Editing a minibinder against a DUF2190 domain-containing protein

Target, a DUF2190 domain-containing protein: MSQKIVVLALTVTASGAVAGHRFVGFDGAQVAASGGDAMGVAGHDAVDGQDLALDVMGTSVVETAGAVAVGDEVVSDASGMAITNPGVGGEIVLARALDSAAGAGEFIEVLLVR

Starting binder: SKEEREERLARRNRLLERLKDMIPDLLSKNPDFKRKFQALERKFRKAKSPGERRRIMEQLIALIPKDGGPTMEKTINDLRQ

Predicted complex (target, then binder):
Amino acid sequence: MSQKIVVLALTVTASGAVAGHRFVGFDGAQVAASGGDAMGVAGHDAVDGQDLALDVMGTSVVETAGAVAVGDEVVSDASGMAITNPGVGGEIVLARALDSAAGAGEFIEVLLVR
Amino acid sequence: SKEEREERLARRNRLLERLKDMIPDLLSKNPDFKRKFQALERKFRKAKSPGERRRIMEQLIALIPKDGGPTMEKTINDLRQ
Repeated sequence: MSQKIVVLALTVTASGAVAGHRFVGFDGAQVAASGGDAMGVAGHDAVDGQDLALDVMGTSVVETAGAVAVGDEVVSDASGMAITNPGVGGEIVLARALDSAAGAGEFIEVLLVR
Repeated sequence: SKEEREERLARRNRLLERLKDMIPDLLSKNPDFKRKFQALERKFRKAKSPGERRRIMEQLIALIPKDGGPTMEKTINDLRQ
């Protein structure tokens, strides 16, 4: 498991189920749109209505949905997982990768871009 | 070399440790910062909409001094070298 350095964490009420290590929006829901905006990264699993700590500033650990190189711009996929910015326009960059991943299902440290 | 990699990792760890300690140090040593930060945290907990949460989060981040530490862009550039 990658280490993280959380400078600021904030608590939201989860809107629907949230898996830990996923990007979460300002509505408290796991990001559901590719390239979507997020408030931060879930620090733990949560069910609908549960208090959920989000990592907002510093570094956090996020699950990947594909290959990522160190230094890549990271955006969310439609499941709140980290992907390298595809550069097709309209994506919101959420972080920069501090680790690499060879494919989906890995956990990488990212530097949140706030 | 092993020595070069160890030096790069040590610099990264020092930069990240400075970031980690920033808010606890300010809360401990700066009563004005502590008052403002805790007031904004209380407002955040009461926020009822995504827009309100975003605005308060932006205020919290703006309260944090930008001096003396690595920027996110500088940290990324250091990692790419």

All structures here are modelled, and every binding outcome is a prediction drawn from them rather than a measurement.

The first mutant makes the binder edits I23T, P24L and M57F, which together are predicted to boost binding. In helix 3, F57 takes over methionine's contacts with target L10, F26, M39 and V56, a hydrophobic patch that plausibly suits an aromatic ring. In helix 1, T23 only grazes target V7, where isoleucine lay against target V7 and L8, and position 24 has no lasting contact before or after. The binder also shifts, so no single edit can take the credit. This mutant becomes the reference, on which further edits are made.

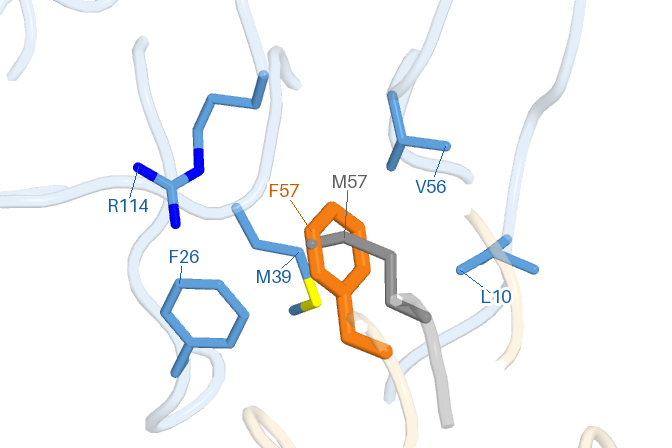
M57F beside target L10, F26, M39, V56 and R114, with the old side chain gray, the new one orange and target residues blue. The close-ups each come from a single predicted structure, whose polar contacts are dashed; only those that persist from model to model count as bonds in the text.

With L16F, K20Q and I61L, computed binding goes down sharply. F16 keeps target I5 and G58 and adds target L111. Q20 trades target V7 for target I5 and a hydrogen bond to the backbone of target V6, while position 61 stays against target M57. These contacts do not explain the loss.

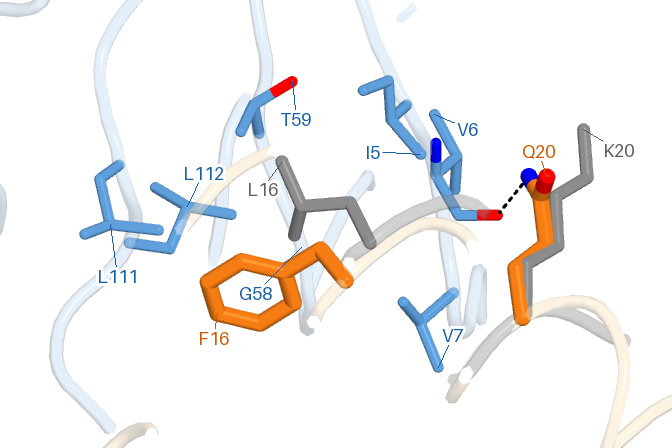
L16F and K20Q, with target residues including I5, V6, V7, G58 and L111.

The pair L27Q and N77L is computed to be favorable. Q27 lightly brushes target L8, where leucine had no stable contact, and position 77 in helix 4 engages the target in neither form. Glutamine may suit the edge of the interface better, though the contacts offer little explanation. Both edits join the reference.

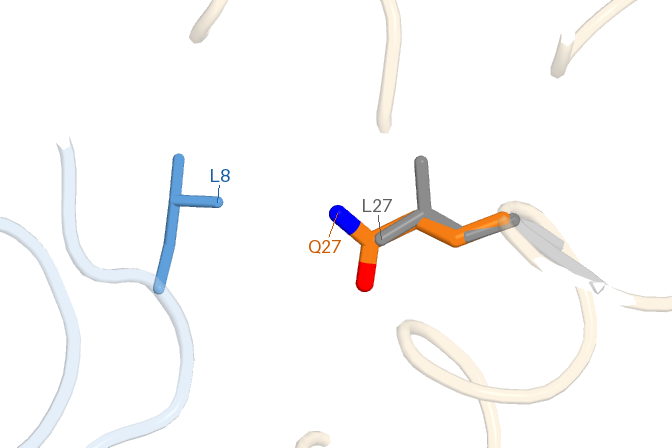
L27Q next to target L8.

Combining K20L, F44L and P50K is expected to hurt badly. In the reference, K20 lies along target V6 and V7, F44 covers target L10, V12 and M39, and P50 meets target F26 and D27. The mutant cannot be placed reliably on the target, perhaps because three helices have their contacts disturbed at once.

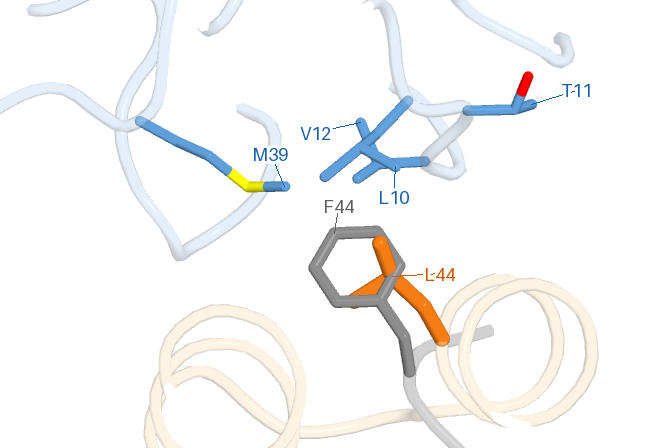
F44L with target L10, T11, V12 and M39.

Computed binding goes up with I64T and P65K, both in helix 3. T64 settles against target M57, which isoleucine only skimmed. Proline had no lasting contact, whereas K65 also rests on target M57 and hydrogen bonds to the backbone of target R114. Lysine's long aliphatic stem and polar tip seem well matched to this double role, although the two edits are not tested apart. Both are carried into the reference.

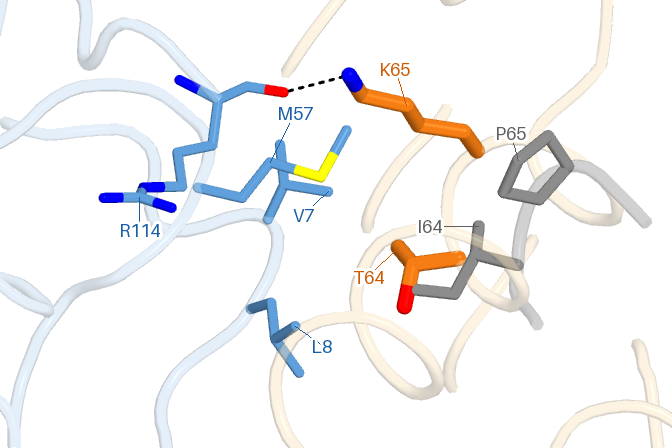
I64T and P65K near target V7, L8, M57 and R114.

The mutant with L16Y and R54L is predicted to diminish binding greatly. Y16 firms up leucine's faint contacts with target I5 and E109 and hydrogen bonds to the latter. L54 still touches target F26 but cannot form arginine's salt bridge with target D37. That loss, along with others such as a hydrogen bond that the reference's Q27 now makes to the backbone of target V7, may outweigh the gains.

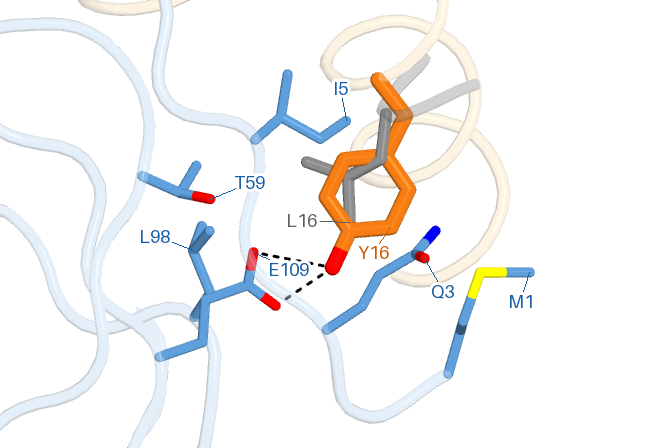
L16Y among target residues including I5, T59, L98 and E109.

Together, R45S and K65M are computed to be unfavorable. R45 in helix 2 lies against target T11 and forms a salt bridge with target D51, and the short serine does neither. M65 keeps target M57 but gives up the hydrogen bond to target R114. Either missing polar link could account for the decline.

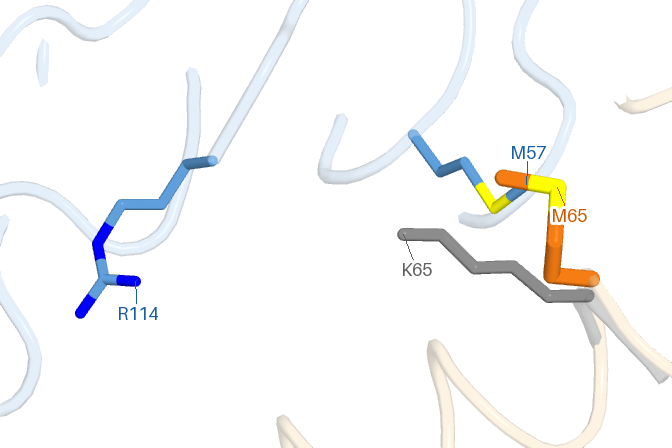
K65M beside target M57 and R114.

L16S, T23M and L60V send computed binding steeply down. S16 retains just one of leucine's light contacts, with target I5, and M23 meets target V7 as threonine did. V60 leaves target L10 and only grazes target L8. The binder moves, suggesting that the shorter side chains at 16 and 60 seat it less well.

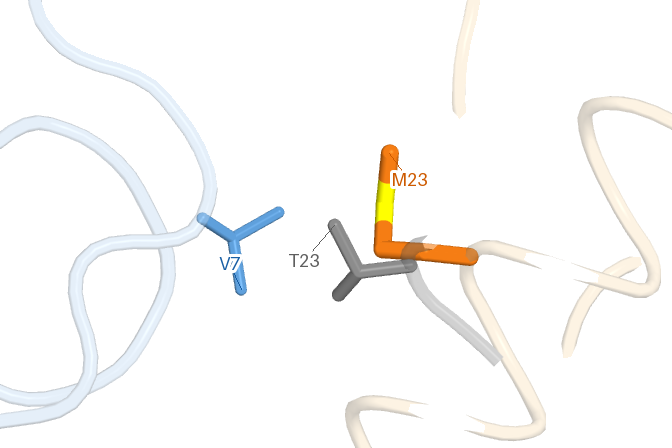
T23M at target V7, with the old binder overlaid on the new pose.

The edits F44Y and L60I are expected to hurt considerably. Y44 keeps target L10 and M39 and hydrogen bonds to the backbone of target T11, but loses target V12. I60, like valine before it, slips off target L10, and again the binder shifts. Both replacements at 60 branch close to the backbone, so leucine's shape may matter as much as its hydrophobicity.

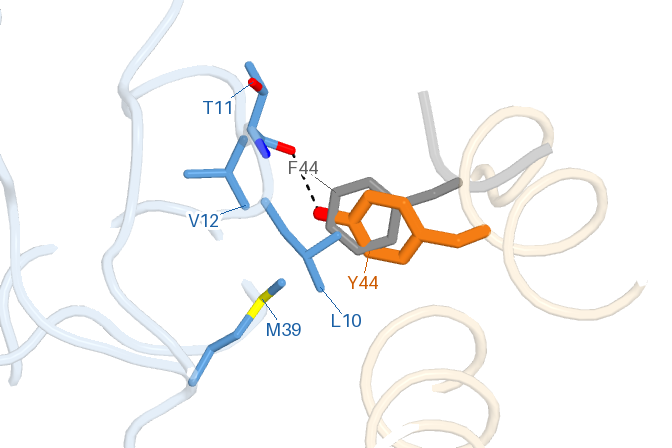
F44Y with target L10, T11, V12 and M39.

R45V with K65I is predicted to diminish binding. V45 loses target T11 and the salt bridge to target D51, while I65 stays on target M57 without bonding to target R114. This echoes the serine and methionine mutant and suggests that hydrophobic side chains cannot stand in for this pair of basic ones.

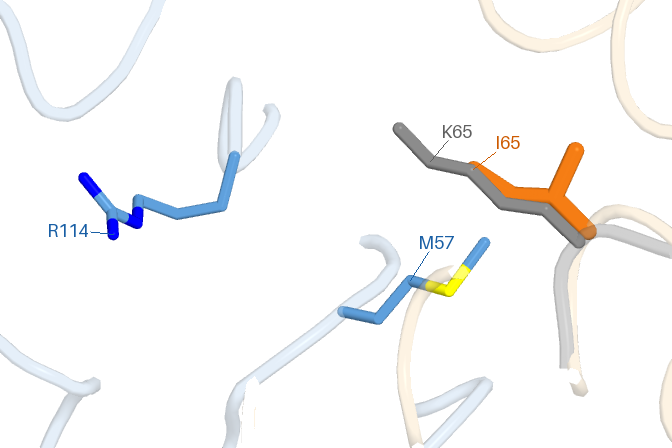
K65I beside target M57 and R114.

For Q27L and T64L, computed binding goes far down. Restoring leucine at 27 removes the hydrogen bond to the backbone of target V7, which an apolar side chain cannot supply. L64 touches target M57 as threonine did, but the binder is repositioned and its L19 and K20 come off target I5. The lost bond or the added bulk at 64 could be responsible.

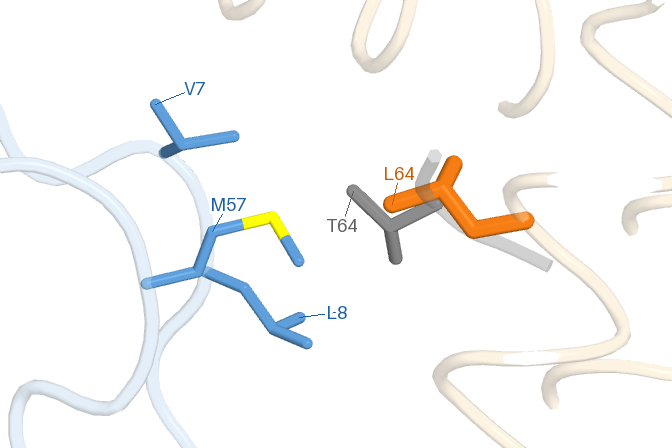
T64L near target V7, L8 and M57.

A mutant carrying K20H and R54K is computed to be strongly unfavorable. H20 scarcely reaches target I5, on which lysine rested. K54 preserves both the contact with target F26 and the salt bridge to target D37, so keeping that charge pair is not enough. The damage may lie in helix 1, where T23 and Q27 also let go of target V7.

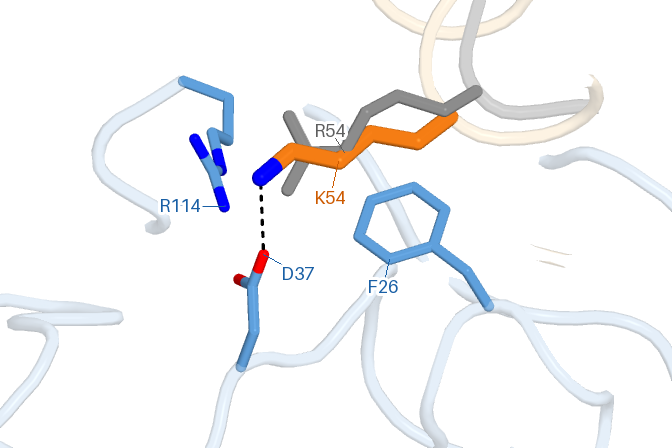
R54K with target F26, D37 and R114.

R12V and R54I are predicted to diminish binding severely. In the reference, R12 leans on target L98 and hydrogen bonds to its backbone, while R54 lies on target F26 and pairs with target D37. The mutant has no dependable bound model, plausibly because short apolar side chains can replace neither polar link.

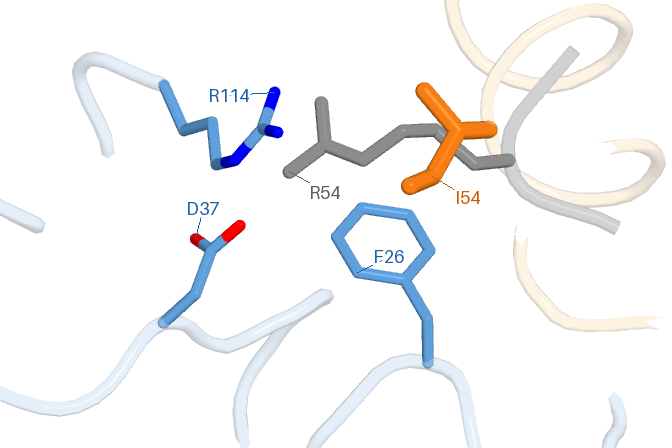
R54I with target F26, D37 and R114.

Computed binding goes down markedly with K20W and F44L. W20 keeps lysine's contact with target I5, but L44 holds only target L10, losing target V12 and M39. Leucine appears too small to span the patch that phenylalanine covers, though the bulky tryptophan may share the blame.

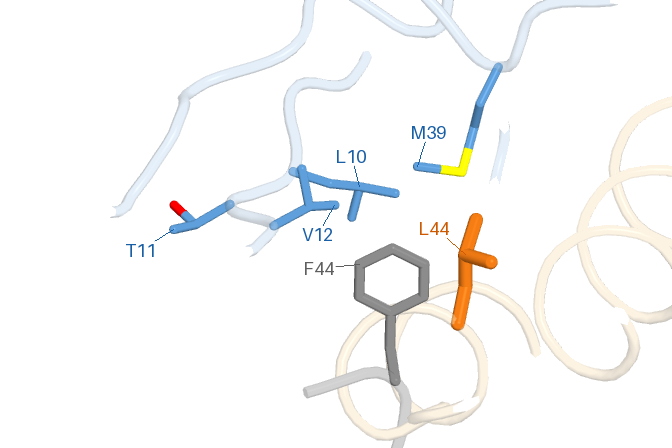
F44L beside target L10, T11, V12 and M39.

Pairing R45A with T64L is expected to hurt greatly. Alanine gives up target T11 and the salt bridge with target D51, and L64 remains on target M57. Both mutants containing T64L lose the hydrogen bond from R12 to target L98, hinting that leucine at 64 disturbs the fit elsewhere, but neither isolates it.

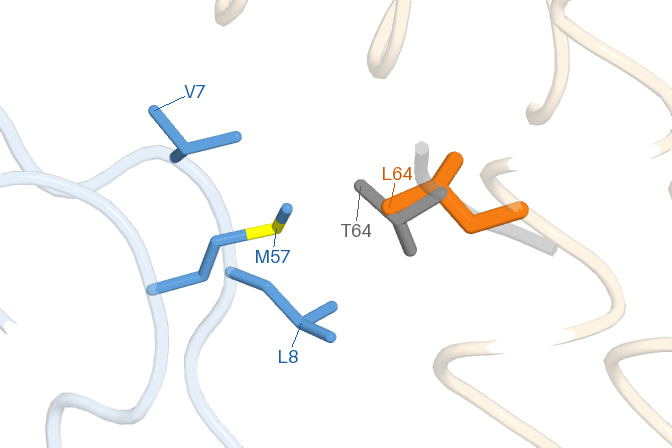
T64L with target V7, L8 and M57.

L60P and T64K are computed to be highly unfavorable. They replace the side chains that sit on target L10 and M57, respectively, and no reliable bound arrangement emerges. Proline lacks the backbone NH needed for helical hydrogen bonding, so a distorted helix 3 is a plausible cause.

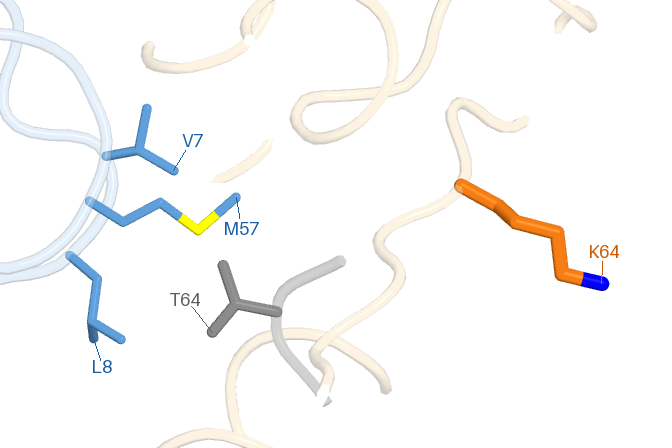
T64K near target V7, L8 and M57, with the mutant overlaid on the reference pose.

With K20M and T23D, computed binding goes down by a wide margin. Position 20 loses target I5, position 23 loses target V7, and neither finds a lasting new partner as the binder shifts. A charged aspartate is probably a poor neighbor for this hydrophobic stretch of target strand.

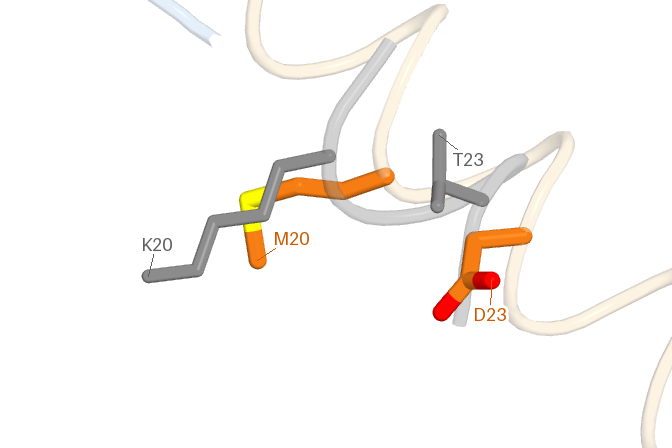
T23D and K20M, with the old binder overlaid on the new pose and no target residue near enough to draw.

The best design is therefore the reference carrying I23T, P24L, L27Q, M57F, I64T, P65K and N77L. Its interface is modelled with confidence, and it is predicted to bind far better than the starting binder.

Final binder: SKEEREERLARRNRLLERLKDMTLDLQSKNPDFKRKFQALERKFRKAKSPGERRRIFEQLIALTKKDGGPTMEKTILDLRQ

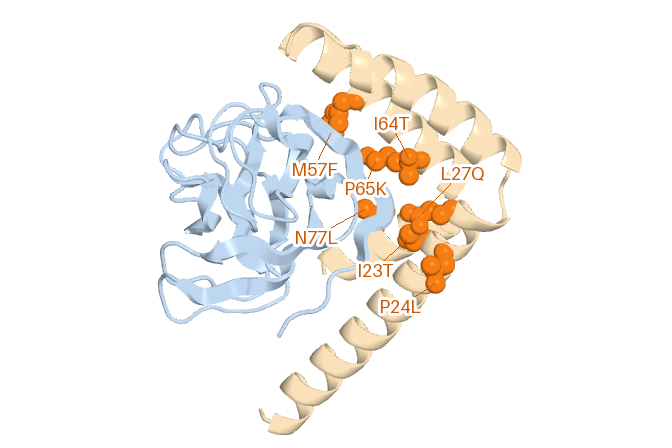
The final complex, with the target pale blue, the binder pale orange and side chains that differ from the start as orange spheres.

The predictions favor a binder that covers the hydrophobic surface around target L10, V12, F26, M39 and V56, using phenylalanines at 44 and 57 and leucine at 60. Around this core they favor long polar side chains: R45 and R54 for salt bridges to target D51 and D37, and R12, Q27 and K65 for hydrogen bonds to the backbone at target L98, V7 and R114. K20 on target I5 and small threonines at 23 and 64, against target V7 and M57, complete the fit.

Because the edits always come in groups, each positional preference is an inference. With that limit, the predictions argue against shrinking or hydroxylating F44, putting proline or a beta-branched residue at 60, enlarging T64, placing an acid at 23, replacing L16 or K20, and exchanging the surrounding polar side chains for short or apolar ones.